Q: The target is a DUF4351 domain-containing protein from Nostocaceae, possibly one domain of it: MTTIILYKFSTLSREEIEAMLGLISEEPRAIREAREQEARSLILRQLNRRVGTIDDELQRQIQALSLEQVEALGEALLDFAAIADLEAWLQT

The starting binder is a nanobody: QVQLVETGGGLVQTGGSLRLSCKASGRTSPFHLMGWFRQAPGKERDFVAKIGAIRGKTTYADSVKGRFTISRDNASNMVYLLMNNLKPEDTAVYYCAAVDFTPGPGDEPEDYSYWGQGTQVTVSS

Predicted starting complex, target first:
Amino acid sequence: MTTIILYKFSTLSREEIEAMLGLISEEPRAIREAREQEARSLILRQLNRRVGTIDDELQRQIQALSLEQVEALGEALLDFAAIADLEAWLQT
Amino acid sequence: QVQLVETGGGLVQTGGSLRLSCKASGRTSPFHLMGWFRQAPGKERDFVAKIGAIRGKTTYADSVKGRFTISRDNASNMVYLLMNNLKPEDTAVYYCAAVDFTPGPGDEPEDYSYWGQGTQVTVSS
């Protein structure tokens, strides 16, 4: 992508510049959201291995976590012994 | 590797205010629980306040309710303690604490895995 170079060598309309910036903004958001979903999927698999089957309500709560909160769960799950630990963890 | 560092302590008159800060370094993920404890000379470390990472649930010791406010910024791994209407009995070394998981309620020192070095708060008459 050579957006900076393009504006340096040609005159673009305001509408063209805004469209280019809008496409760049949308692309980073889509990539970020995909990374967040991948992280949540990996954490759910780890949870299933450590504490067993996660019901739909708990899955929904985990899917609603921010990326930062998913990372915190990744640190905490290493010490979980039972599903009740996950339930208590989510209420703080 | 993980270090907690408190700042913001000092000398203040009765009725005054201070804001303590605690920065966690050595990792980027937020802690499940972060909190503040305090220790006056000759006494044990006493619970002051804690805050969770998920709902932001706060809990305070009875002696500080209504006067102290705990808050956190998960993105920066910071926790704060705003102390208003300070009294001489609030004089202590204040410690920041953190943990990734505890089966306990989070209001005892043994519930926490990481500790700061402490910052002195002195409230004069």
């Amino acid at each position: 992508m050579t957006t900076i170079i393009l504006y340096k060598f040609s005159t673009l309309s305001r509408e063209e510049i805004e469209a280019m910036l809008g496409l760049i903004s949308e692309e980073p958001r889509a990539i970020r959201e995909a990374r967040e979903q991948e992280a949540r999927s990996l954490i759910l698999r780890q949870l299933n291995r450590r504490v067993g089957t996660i019901d739909d309500e708990l899955q929904r709560q985990i899917q609603a976590l921010s990326l930062e909160q998913v990372e915190a769960l990744g640190e905490a799950l290493l010490d979980f012994a039972a599903i009740a630990d996950l339930e208590a963890w989510l209420q703080t | 590797q993980v270090q907690l560092v408190e700042t913001g302590g000092g000398l203040v008159q009765t009725g005054g205010s201070l804001r303590l800060s605690c920065k966690a370094s050595g990792r980027t993920s937020p802690f499940h629980l972060m909190g503040w404890f305090r220790q006056a000379p000759g006494k044990e470390r006493d619970f002051v306040a804690k805050i969770g990472a998920i709902r932001g649930k706060t809990t305070y010791a009875d002696s500080v309710k209504g006067r102290f406010t705990i808050s956190r910024d998960n993105a920066s791994n910071m926790v704060y303690l705003l102390m208003n209407n300070l009294k001489p009995e609030d004089t202590a070394v204040y410690y920041c604490a953190a943990v990734d998981f505890t089966p306990g309620p989070g209001d005892e020192p043994e519930d926490y895995s990481y500790w700061g070095q402490g910052t002195q708060v002195t409230v004069s008459s």

Where do they meet?

A: At a mostly helical site running from the target's L65 to its terminal T92, with both acidic and hydrophobic side chains. All three binder CDR loops touch it. Numbering is sequential along each chain. Every structure and shift in binding here is computed, not measured.

Q: Assess whether A53I with R55K damages binding.

A: It doesn't; predicted binding improves, and this mutant becomes the baseline. In CDR2, I53 keeps the backbone hydrogen bond to target Q69 and adds packing against Q69 and W89, while K55 retains arginine's contacts. The added hydrophobic bulk may help, but neither change is isolated.

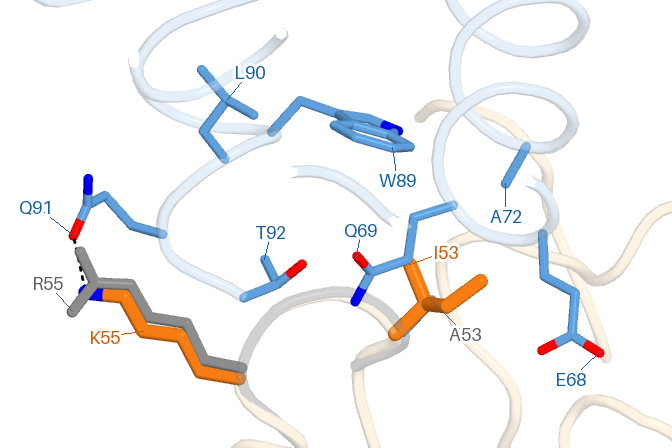
A53I and R55K near target Q69, W89 and Q91, with old side chains gray, new ones orange and target residues blue. Only one of the repeated predictions is pictured each time, with dashes for its possible hydrogen bonds; the discussion ignores those that don't recur across predictions.

Q: Tell me what G52N with I54D does to affinity.

A: It lowers predicted affinity sharply, leaving no reliable pose. Binder G52 only grazes target T92, while I54 rests against target Q69, W89 and L90. Burying aspartate's charge there is probably costly, and asparagine may crowd the loop.

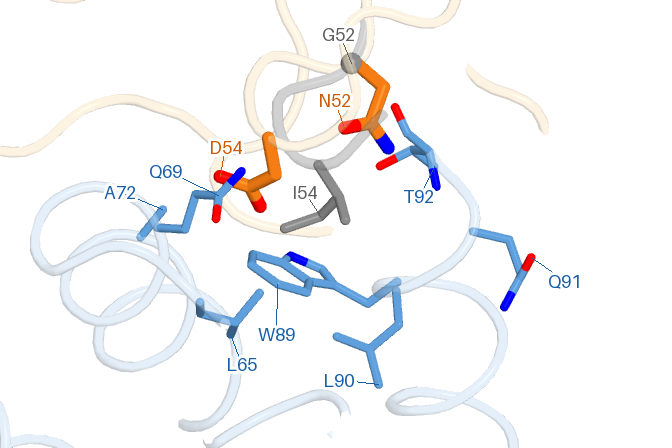
G52N and I54D laid onto the baseline pose, near target Q69, W89, L90 and T92.

Q: After I54V, how well does this binder bind?

A: Better, by prediction, so V54 joins the baseline. It stops packing against target Q69 but keeps the backbone hydrogen bond there and its contacts with W89 and L90. A shorter hydrophobic side chain may fit more comfortably, though no new contact explains the gain.

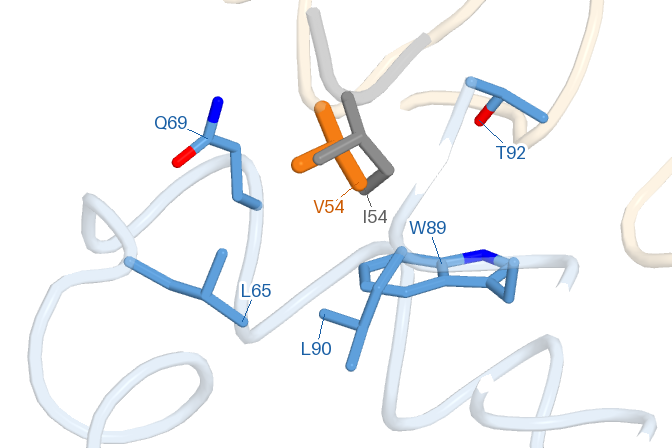
I54V beside target Q69, W89 and L90.

Q: Does P30M with H32Y favour binding or disfavour it?

A: It disfavours binding in the model. Both CDR1 positions keep their target partners: E68 for M30, and W89 and T92 for Y32. However, binder R27 loses its salt bridge to target E75, suggesting that the larger side chains shift the loop.

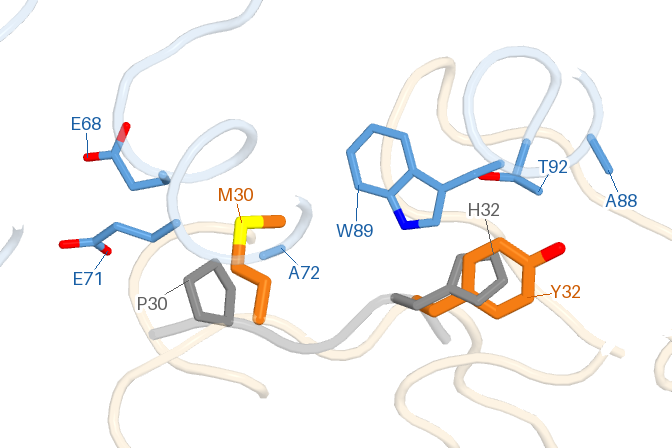
P30M and H32Y near target E68, W89 and T92.

Q: With K55R and F101I, does the binder become less sticky?

A: Yes, far less by prediction, with no dependable pose. In CDR3, F101 lies against target A76, D79, F80 and D85, a surface that branched isoleucine may cover poorly. Since the starting binder accommodates R55, losing the flat ring is the likelier cause.

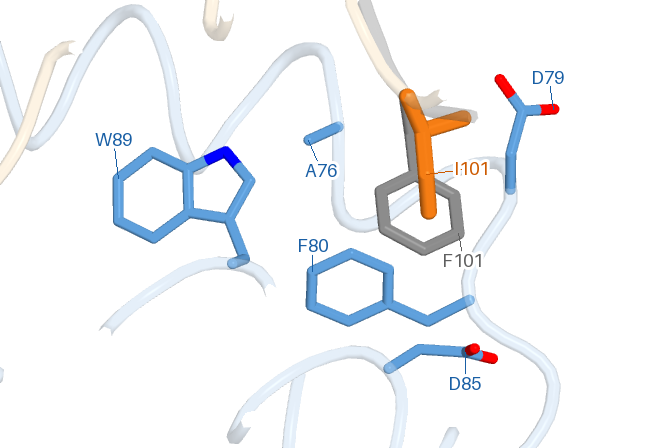
F101I beside target A76, D79, F80 and D85.

Q: Assess whether D100T with F101L damages binding.

A: It does; predicted binding suffers. T100 removes a negative charge near target E75 but sacrifices a salt bridge with target R14. L101 still touches target D79 and F80 but misses A76 and D85. Either loss could matter.

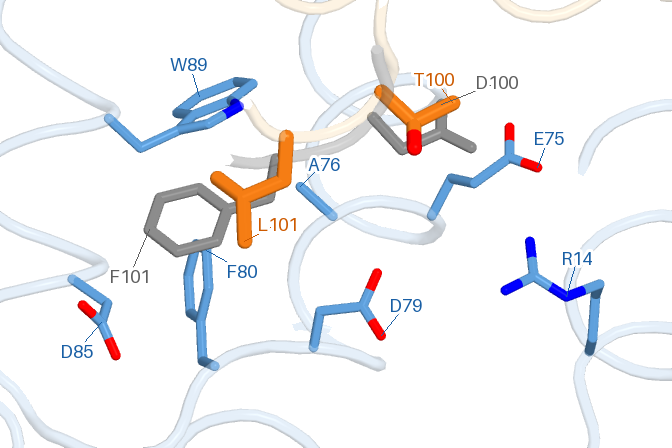
D100T and F101L near target R14, E75, D79 and F80.

Q: Tell me what K55G does to affinity.

A: It lowers computed affinity greatly. The backbone hydrogen bond to target T92 survives, but the packing against Q91 disappears. Lysine's long side chain probably supplies useful contact, and glycine may also make CDR2 too flexible.

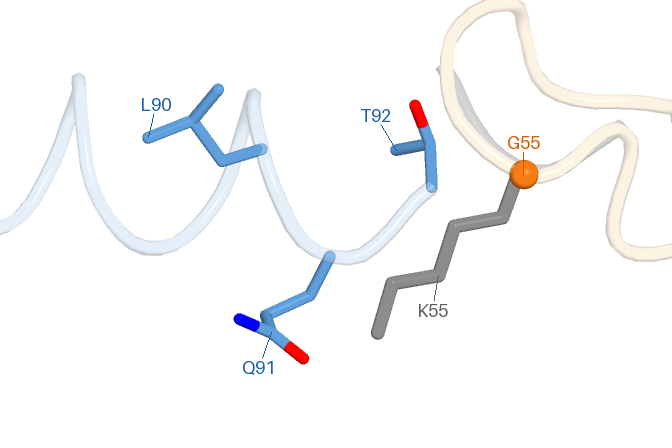
K55G beside target L90, Q91 and T92.

Q: After H32F and F101E, how well does it bind?

A: Far less well, the prediction says, and its placement is uncertain. In the baseline, H32 touches target W89 and T92, and F101 sits by target D79 and D85. Those acids would probably repel glutamate, though the effect of H32F cannot be separated.

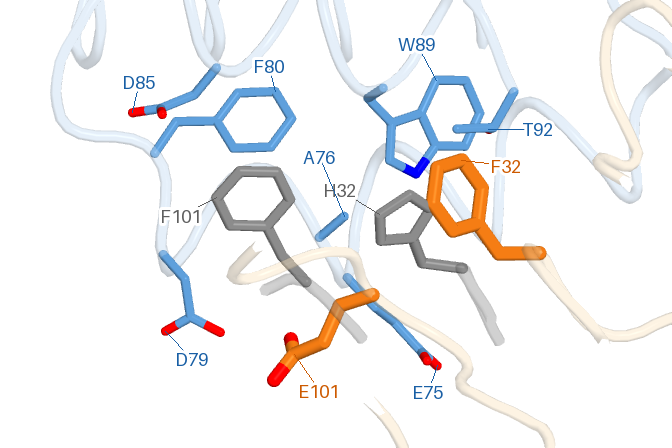
H32F and F101E near target D79, D85, W89 and T92.

Q: Does G52A with K57H favour binding or disfavour it?

A: It strongly disfavours predicted binding, and no trustworthy pose emerges. Binder K57 normally lies against target T92 and shares a backbone hydrogen bond with it, with G52 close by. An added methyl or a histidine ring might disturb this fit around the target's tail.

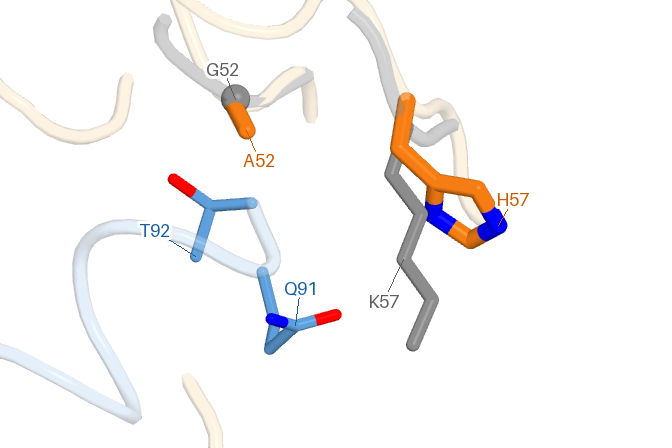
G52A and K57H laid onto the baseline pose, near target Q91 and T92.

Q: With I53S and V54S, does it become less sticky?

A: Yes, much less in the model, which cannot place it reliably. Between them, I53 and V54 cover target Q69, A72, W89 and L90. Small, polar serines probably cannot replace that largely hydrophobic packing.

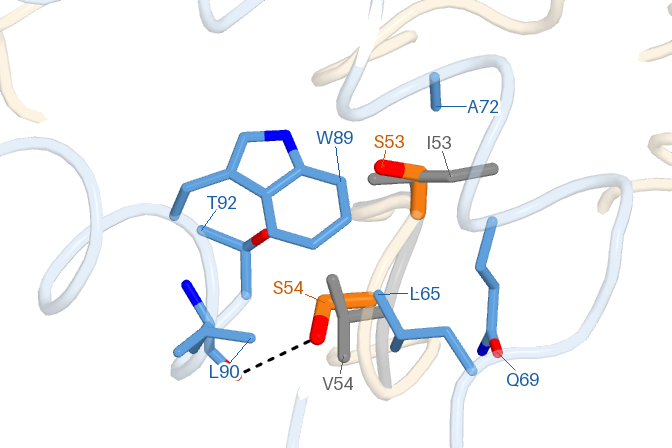
I53S and V54S near target Q69, A72, W89 and L90.

Q: Assess whether G52H with F101R damages binding.

A: It does; predicted binding suffers badly, with no convincing pose. Arginine might seem suited to target D79 and D85, but it replaces a ring that also meets A76 and F80. Histidine may meanwhile crowd target T92, so the cause stays open.

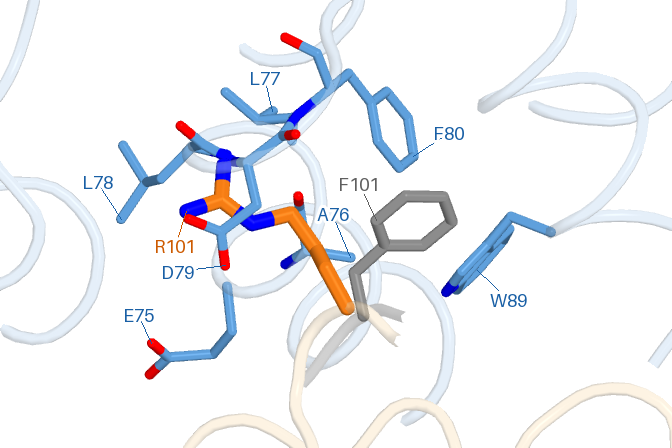
F101R laid onto the baseline pose, near target E75, A76, D79 and F80.

Q: Tell me what T28S does to affinity.

A: It leaves predicted affinity about the same, so the baseline keeps T28. Either side chain at this CDR1 position only brushes target E71, so threonine's methyl seems to matter little.

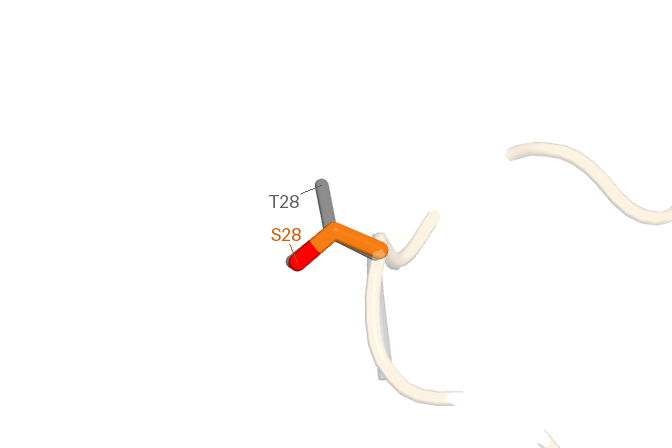
T28S, with no target residue close enough to be drawn.

Q: After H32G and F101Y, how well does it bind?

A: It is predicted to bind better, and both changes enter the baseline. Y101 keeps phenylalanine's contacts, reaches target W89 and hydrogen bonds to D85. G32 largely withdraws from target W89 and T92. Tyrosine's hydroxyl may help, and glycine may make room for it, but their shares are unknown.

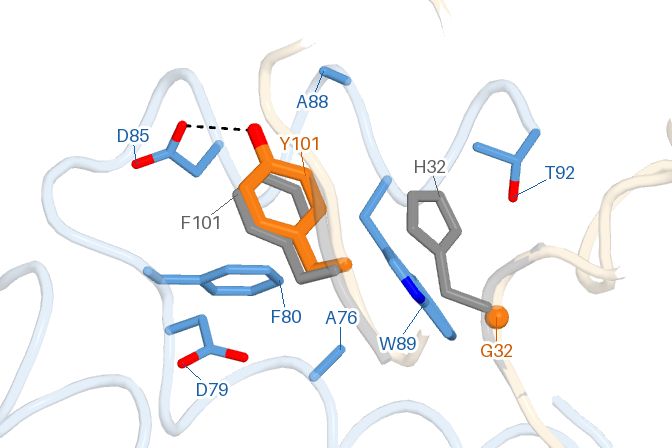
H32G and F101Y near target F80, D85, W89 and T92.

Q: Does S29R with Y101L favour binding or disfavour it?

A: It disfavours modelled binding. In CDR1, R29 trades serine's hydrogen bond to target E75 for a salt bridge and reaches target L21. L101, however, loses contact with target D85 and W89, including the hydrogen bond. That loss plausibly outweighs the new charge pair.

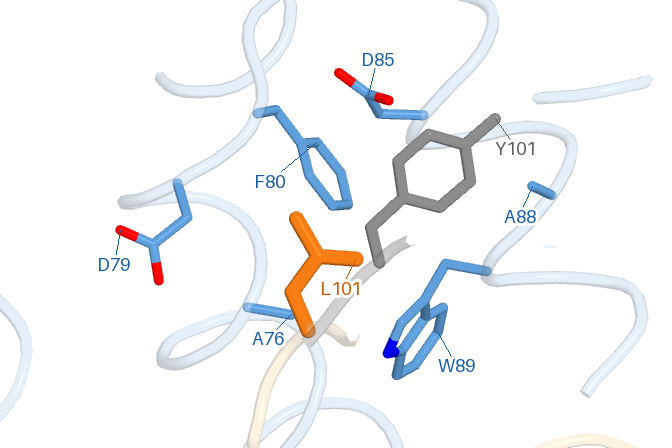
Y101L near target F80, D85 and W89.

Q: With G32I, does it become less sticky?

A: Yes, far less by prediction. I32 now presses against target W89 and T92, but target E75 loses its salt bridge with binder R27 and its hydrogen bond with binder S29. Bulk here seems to displace CDR1, so a local gain in contact can cost more elsewhere.

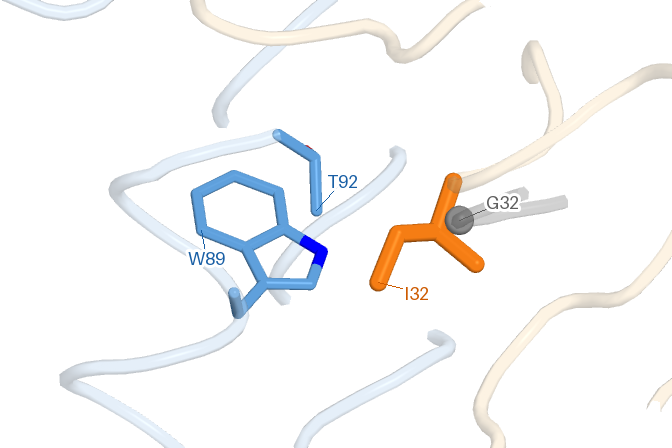
G32I beside target W89 and T92.

Q: Assess whether S29K with G52S damages binding.

A: It does; computed binding suffers greatly. K29 replaces the hydrogen bond to target E75 with a salt bridge and loses E71. S52 gains packing and a hydrogen bond with target T92, while binder V54 loses its backbone bond there. Serine may distort CDR2, but the contacts hardly explain so large a drop.

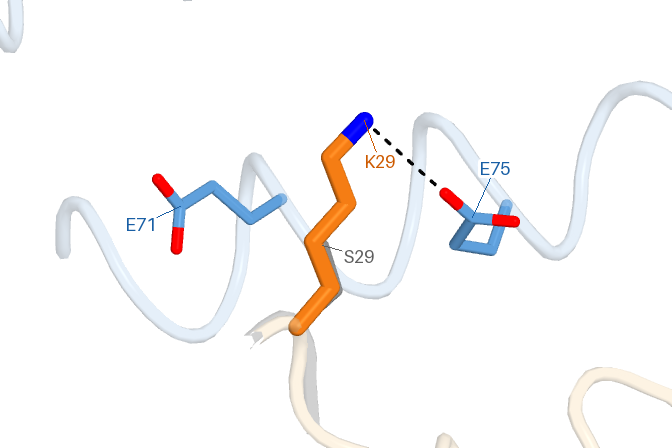
S29K beside target E71 and E75.

Q: Which design comes out best overall?

A: The baseline carrying H32G, A53I, I54V, R55K and F101Y. It has a confidently modelled interface and is predicted to bind far better than the start: QVQLVETGGGLVQTGGSLRLSCKASGRTSPFGLMGWFRQAPGKERDFVAKIGIVKGKTTYADSVKGRFTISRDNASNMVYLLMNNLKPEDTAVYYCAAVDYTPGPGDEPEDYSYWGQGTQVTVSS

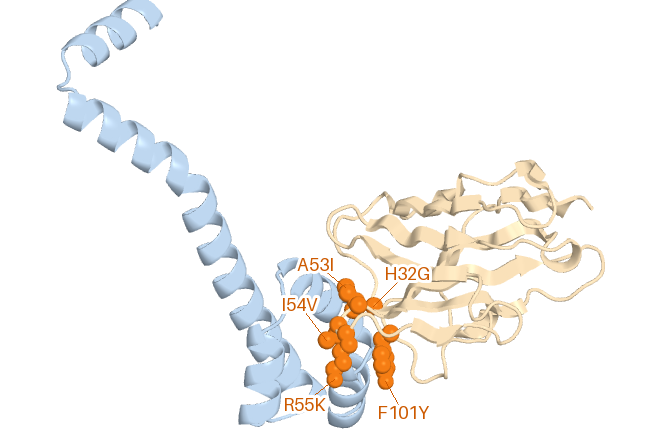
The final complex, with the target pale blue, the binder pale orange and the changed side chains as orange spheres.

Q: What does this target want from a binder?

A: In CDR2, the predictions favour hydrophobic I53 and V54 against the target's Q69, W89 and L90 patch, and a long side chain at 55 against target Q91. The backbone of binder residues 54 to 56 holds target T92, with K57 alongside. In CDR3, they favour an aromatic ring at 101, with tyrosine able to bond to target D85. In CDR1, they favour keeping R27 and S29 on target E75, with little bulk at 32.

They argue against small polar or acidic residues at 53 and 54, glycine at 55, isoleucine at 32, losing the ring at 101 and replacing G52. Of these warnings, only K55G and G32I rest on single changes; the others are inferred from pairs.